# A nanobody against dihydroneopterin aldolase

Let's begin with an isoleucine. It sits in a loop between a phenylalanine and a leucine, making a conspicuously greasy stretch on our target, dihydroneopterin aldolase from a Verrucomicrobiota bacterium.

Here is the target: MSELENDLIEIKGLGVASRMGVPDDERAVAQRLELDVWMWPERGFLGLGDELGGTVDYGAVAERCREVAGERERRLIETLAEEVAEVLLAGWRLRAVRVTVRKFILADCGSVAVTVERGAGSRESR

And here is the starting nanobody: QVQLQESGGGLVQPGGSLRLSCAASGFTSGINAYGWFRQAPGKEREFVAASWLIVPFTNYADSVKGRFTISTDNAKNTVYLQMNSLNSGDTAVYYCAAFVYVSSGGYYGGFYVYWGQGTQVTVSS

Predicted starting complex, target first:
Amino acid sequence: MSELENDLIEIKGLGVASRMGVPDDERAVAQRLELDVWMWPERGFLGLGDELGGTVDYGAVAERCREVAGERERRLIETLAEEVAEVLLAGWRLRAVRVTVRKFILADCGSVAVTVERGAGSRESR
Amino acid sequence: QVQLQESGGGLVQPGGSLRLSCAASGFTSGINAYGWFRQAPGKEREFVAASWLIVPFTNYADSVKGRFTISTDNAKNTVYLQMNSLNSGDTAVYYCAAFVYVSSGGYYGGFYVYWGQGTQVTVSS
Repeated sequence: MSELENDLIEIKGLGVASRMGVPDDERAVAQRLELDVWMWPERGFLGLGDELGGTVDYGAVAERCREVAGERERRLIETLAEEVAEVLLAGWRLRAVRVTVRKFILADCGSVAVTVERGAGSRESR
Repeated sequence: QVQLQESGGGLVQPGGSLRLSCAASGFTSGINAYGWFRQAPGKEREFVAASWLIVPFTNYADSVKGRFTISTDNAKNTVYLQMNSLNSGDTAVYYCAAFVYVSSGGYYGGFYVYWGQGTQVTVSS
């Protein structure tokens, strides 16, 4: 058993277009959000044999994240973070994901963000 | 107090071009985004283009993508819409919008949209 079980694939600063916000008028125009995605694959990098088949195609992950963000309106960035995490866990062989969604609405700060972490096989039930 | 004033509308032949301007005044908070919307007779107001300012980002309605360009001059608090390759489907009253998030005071910080009076664009042969 490899002690490299904590190997990680990271996508940082992924730009997505999303109709997002509680006010109807805010959702009337798409805005740019940023996602950070951390993925812990079920299989570590040792033993991949330099083949794609045993790892996560992060280009495909990035495209799927853009699709999820753009396919419908949402009021809360928490909801987008949850849905991205759920979609990634369902679509790839991952032990866990962490998803941060950043929104750029406040002039005097860098961003407002939410972060979720989710593991394979279950939602937080508590 | 707060005012958005559009200009640059008019009559133009198909294939022609117009440039709309919208000057914003009286805003005490920074503007988060500018937008252009349009409304043809008997139709709902529809989105045309937007420009977000904190982290720059632009987007367009599919019907105008590649033909229209939104731009801003933040020193003048002015947003522009360059409209090229105009066709009869572009005939409408065009409205400028300014989007402002206000985080001040109490429970009711919010997202506000301010509208201009509109400028007519008519594409006719």

Every structure and outcome you will meet is computed, with binding effects estimated from modelled interfaces and never measured. Numbering runs sequentially along each chain, without an antibody scheme. A script chooses the swaps, and each mutant is built on the running best and compared with it.

Our isoleucine is the target's Ile105, and all of the nanobody's CDR loops reach it. The site also takes in a short helical turn around Asp25 and Glu26, the loop residues Val29 and Ala30, and strands carrying Ala17, Gln31 and Arg32.

## CDR3 and the hydrophobic loop

We start with Y101E in CDR3, and predicted affinity falls sharply. The binder's Tyr101 lies against the target's Ile105 and Leu106, whereas the glutamate mutant cannot be placed on the target with confidence. Those hydrocarbon side chains offer a carboxylate nothing in return for the water it would shed, which is a likely reason. We keep the starting design.

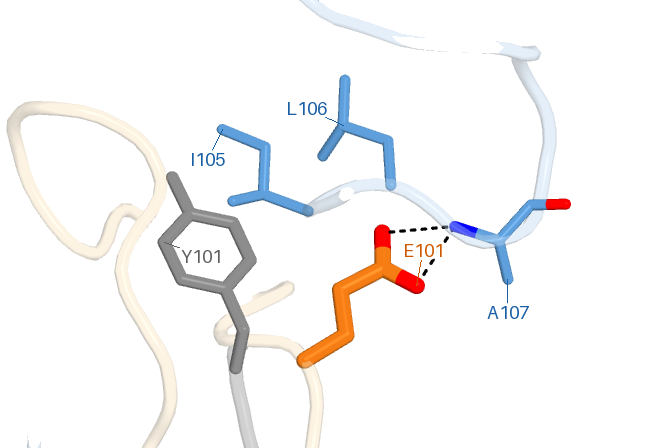
Y101E beside the target's Ile105, Leu106 and Ala107, with the old side chain gray, the new one orange and target residues blue. In every panel, a dashed line is a polar contact in that particular model; a bond that most other predictions lack is treated as absent in the text.

Next comes F99L+Y101E+F111Y+V113S, which underperforms badly in silico. In the starting design, the binder's Phe99 covers the target's Val29, Phe111 spans Pro23, Asp25, Glu26 and Ile105, and Val113 rests on Asp25. The mutant has no reliable pose. Since Y101E is so costly alone, we learn little about its companions.

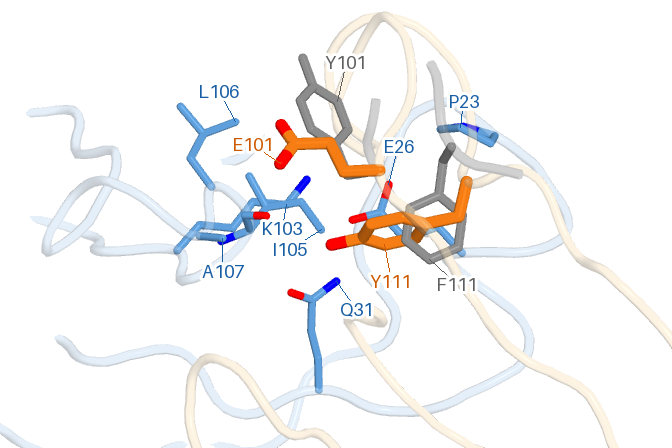
F111Y and Y101E, overlaid on the earlier design's pose, near the target's Pro23, Glu26, Ile105 and Leu106.

## CDR2 and the strands

I54R+V55W+F57E+F111I is expected to reduce affinity greatly. Look at what the original CDR2 does: Ile54 meets the target's Phe104, Ile105 and Ala107, Val55 leans on Phe104, and Phe57 lies across Ala17, Gln31 and Arg32. The mutant puts charges at two of these positions, crowds the other and removes a CDR3 ring. Any of that could matter, but without a trustworthy model we cannot assign blame.

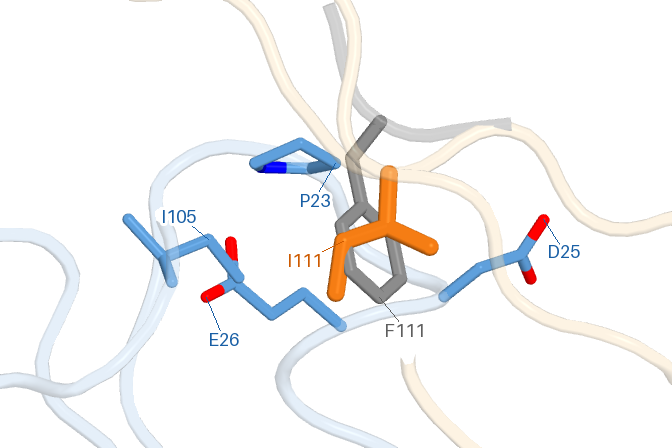
F111I, overlaid on the earlier design's pose, with the target's Pro23, Asp25, Glu26 and Ile105.

With N32Y+W52V+I54V+F57Q, predicted affinity again falls steeply. The binder's Asn32, in CDR1, hydrogen-bonds to the backbone of the target's Ile105. Trp52 bonds to the backbone of Ala30 while covering Val29 and Gln31. Valine can supply neither that bond nor that broad surface, and positions 54 and 57 shrink too. The combined loss may explain why no convincing complex emerges.

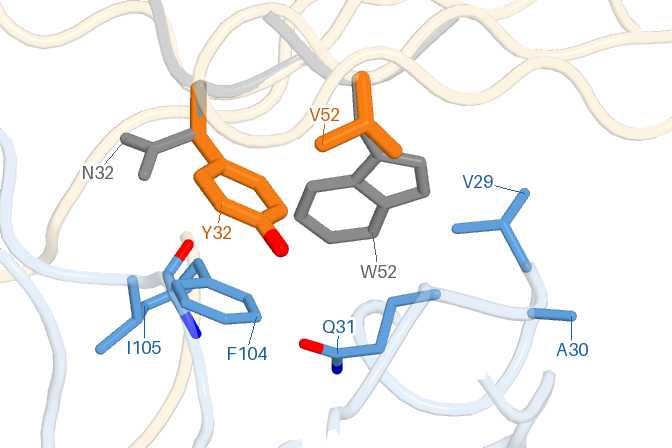
N32Y and W52V, overlaid on the earlier design's pose, with the target's Val29, Ala30, Gln31, Phe104 and Ile105.

Now take I54L alone, which leaves predicted affinity essentially unchanged. Leucine retains isoleucine's contacts with the target's Ile105 and Ala107 but lets go of Phe104. Apparently either branching pattern serves on this nonpolar patch. Ile54 stays.

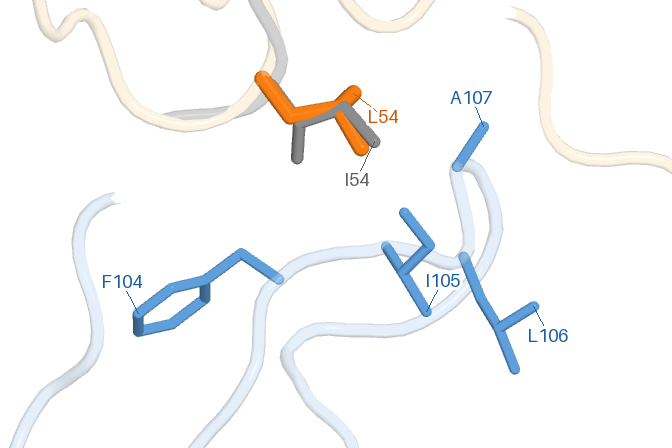
I54L next to the target's Phe104, Ile105, Leu106 and Ala107.

F57W outperforms the starting design in silico. Tryptophan keeps phenylalanine's contacts with the target's Ala17, Gln31 and Arg32, and extends to Ala30. A broad, flat ring plausibly suits this surface, since it can lie over the long side chains of glutamine and arginine. The gain comes even though the binder's Ala50 loses its packing against Val29, and Asn59 its hydrogen bond to the Ala30 backbone. This mutant becomes the running best.

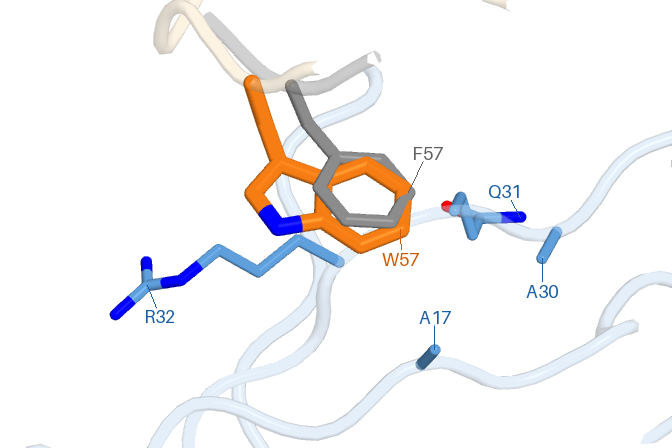
F57W against the target's Ala17, Ala30, Gln31 and Arg32.

At the same position, W57L is expected to reduce affinity drastically. Where tryptophan stretches from the target's Ala17 to Arg32, leucine gives us no dependable pose. Leucine is hydrophobic too, so the position seems to need the area or flatness of an aromatic ring. We carry Trp57 forward.

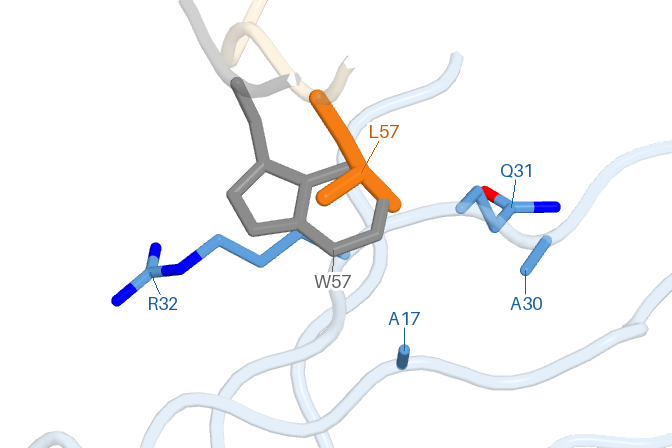
W57L with the target's Ala17, Ala30, Gln31 and Arg32.

## Around the helical turn and its neighbouring loops

Back in CDR3, we have F99W+Y101D+F111L+Y112K, and predicted affinity rises. The binder's Trp99 still covers the target's Val29, and it adds a hydrogen bond to the Asp25 backbone, which phenylalanine's ring cannot donate. The backbone of Val113 now bonds to Asp25 as well. Leu111 keeps Glu26 and Ile105 but gives up Pro23 and Asp25. Lys112 grazes Asp25, where tyrosine had no consistent contact, and Asp101 only brushes Ile105 and Leu106.

The new hydrogen bonds are an attractive explanation, but no swap is isolated here. Notice also that an acid at 101 is tolerated in this setting, perhaps because the shorter aspartate hardly engages the greasy patch. All four swaps enter the running best.

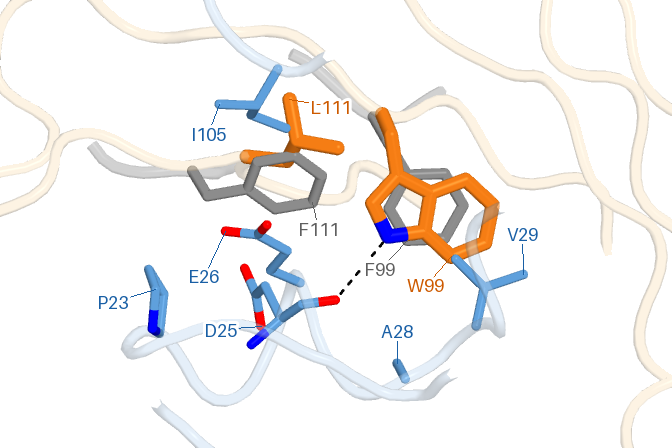
F111L and F99W among the target's Pro23, Asp25, Glu26, Val29 and Ile105.

W52G+Y108R+L111F+V113A underperforms by a wide margin in silico. Glycine removes the whole Trp52 side chain from the target's Val29, Ala30 and Gln31. Arginine brings a charge where the binder's Tyr108 meets Val22 and Leu76, alanine trims the side chain resting on Asp25, and phenylalanine returns beside Glu26 and Ile105. The modelled pose becomes too uncertain to read. Losing Trp52 is a natural suspect, though this mutant cannot prove it.

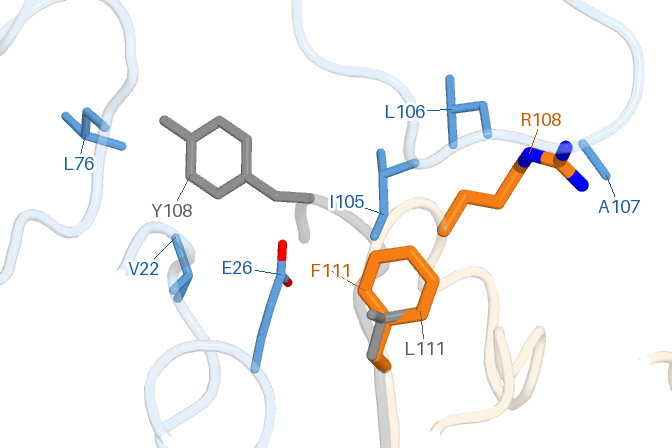
L111F and Y108R, overlaid on the earlier design's pose, near the target's Val22, Glu26, Leu76 and Ile105.

For N59H, over in CDR2, we expect no real change in affinity. By now the binder's Asn59 only skims the target's Ala30, and histidine makes similarly faint contact with Ala30 and Ala17. This looks like the rim of the interface, and we keep asparagine.

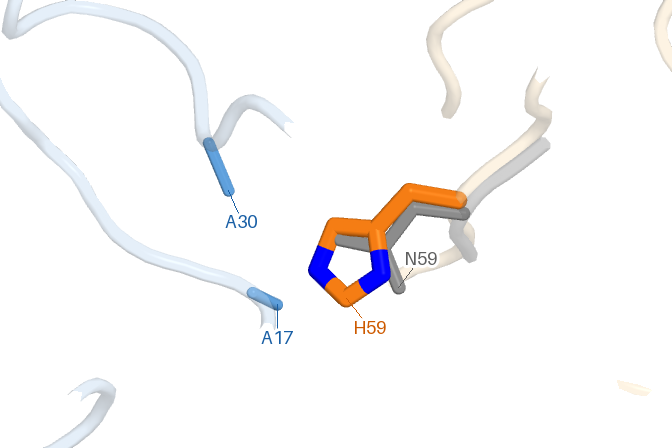
N59H near the target's Ala17 and Ala30.

Predicted affinity falls a long way with V113P. The binder's Val113 holds the target's Asp25 through both packing and a backbone hydrogen bond, while the proline mutant yields no credible complex. Proline has no backbone NH to donate and restricts the chain's shape, so it may break that bond, distort CDR3, or both. Valine remains.

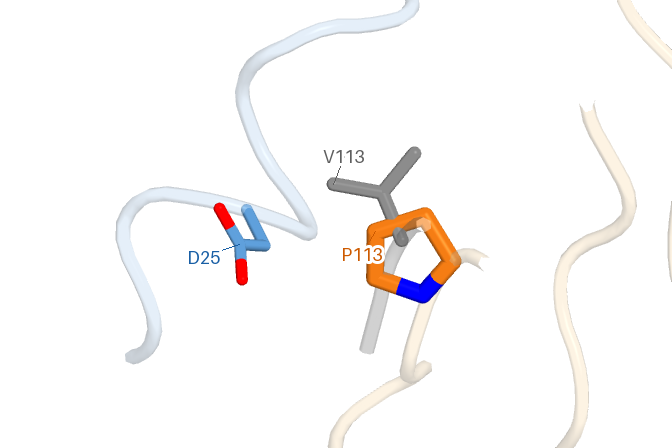
V113P beside the target's Asp25.

D101L is expected to enhance affinity. Aspartate hardly reaches the target's Ile105 and Leu106, but leucine settles against both, restoring contacts that tyrosine made at the start. This single swap supports the reading that position 101 favors a nonpolar surface, even if an acid can sometimes be accommodated. Leu101 joins the running best.

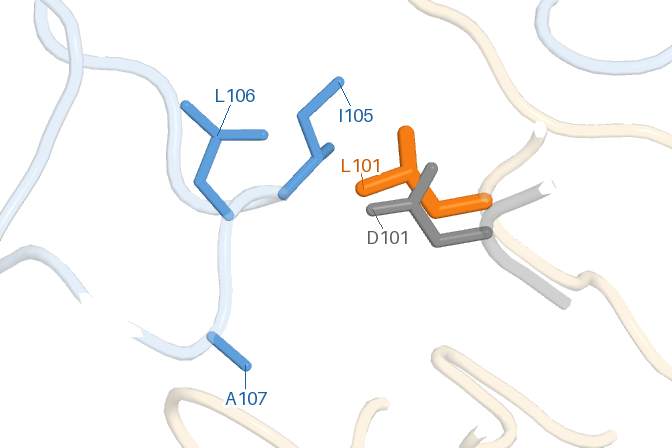
D101L facing the target's Ile105, Leu106 and Ala107.

## The aromatic contacts and CDR1

In silico, A50S+W52F+Y108F+G110S underperforms the running best. The binder's Phe52 still covers the target's Val29, Ala30 and Gln31, but it lacks tryptophan's ring NH, and the bond to the Ala30 backbone disappears. Phe108 leaves Val22, where tyrosine sat, and just grazes Leu106. Ser50 remains marginal near Val29 and Ala30, while Ser110 meets Pro23 more firmly than glycine does. The losses at 52 and 108 are plausible causes, but we cannot separate them, and none of these swaps is kept.

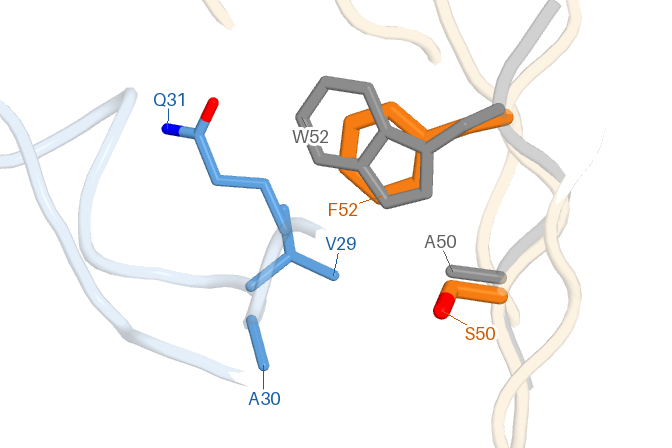
W52F and A50S with the target's Val29, Ala30 and Gln31.

When W57F restores the original CDR2 residue, predicted affinity falls. Phenylalanine holds the target's Gln31 and Arg32 but misses Ala17 and Ala30, which tryptophan reaches. So the larger ring is preferred with both the old and the new CDR3, probably for its wider coverage. Trp57 stays.

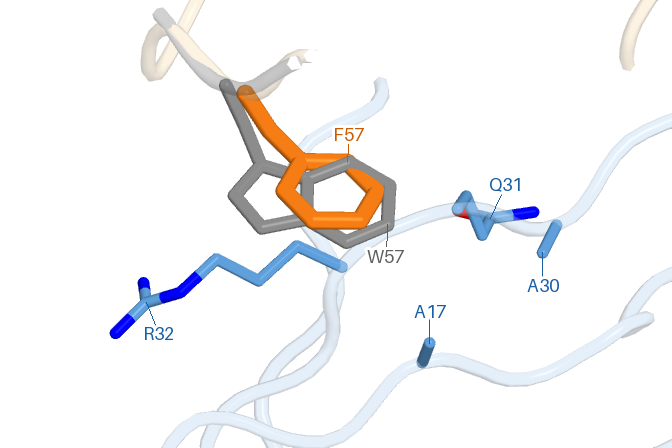
W57F over the target's Ala17, Ala30, Gln31 and Arg32.

N32L, in CDR1, is expected to reduce affinity. In the running best, the binder's Asn32 only lightly contacts the target's Phe104 and Ile105, and leucine brushes Ile105 alone. Such faint contacts do not really explain the result. We keep Asn32.

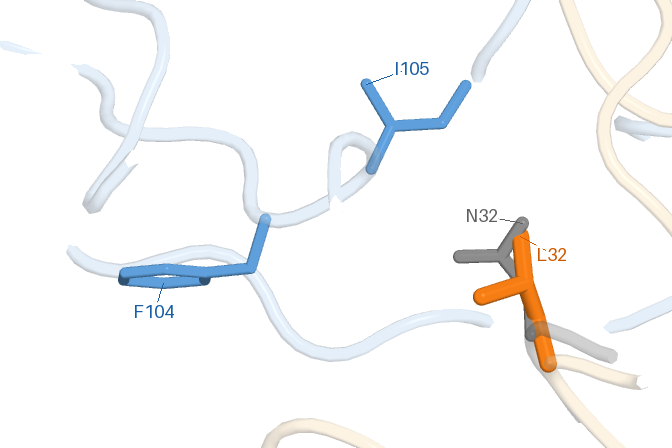
N32L near the target's Phe104 and Ile105.

## What the target wants

The best design overall is the D101L mutant, which differs from the start by F57W+F99W+Y101L+F111L+Y112K. Its modelled interface is confident, and it far outperforms the starting nanobody in silico.

Here is its sequence: QVQLQESGGGLVQPGGSLRLSCAASGFTSGINAYGWFRQAPGKEREFVAASWLIVPWTNYADSVKGRFTISTDNAKNTVYLQMNSLNSGDTAVYYCAAWVLVSSGGYYGGLKVYWGQGTQVTVSS

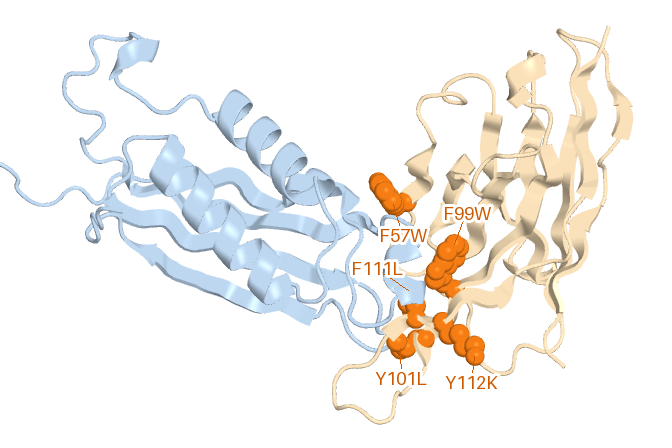
The whole final complex, with the target pale blue, the binder pale orange and side chains that differ from the start as orange spheres.

Across the target's stretch from Val29 to Arg32, the predictions favor large aromatic side chains. The clearest case is binder position 57, where tryptophan is preferred to phenylalanine and leucine fares very poorly. Trp52 adds coverage and a bond to the Ala30 backbone, though it is only ever swapped in company. Framework Phe47 and CDR3 Trp99 also surround Val29.

On the loop from Phe104 to Ala107, the predictions favor nonpolar partners: leucine at binder position 101 and isoleucine or leucine at 54, with Val55 alongside. At the helical turn, the best model pairs packing with hydrogen bonds, from the binder's Trp99 side chain and Val113 backbone to Asp25, and from the Leu111 backbone to Glu26. Tyr108 covers the nearby Val22.

Finally, the predictions argue against acids at 101, proline at 113, leucine at 32, smaller side chains at 57, and combinations that give up Trp52.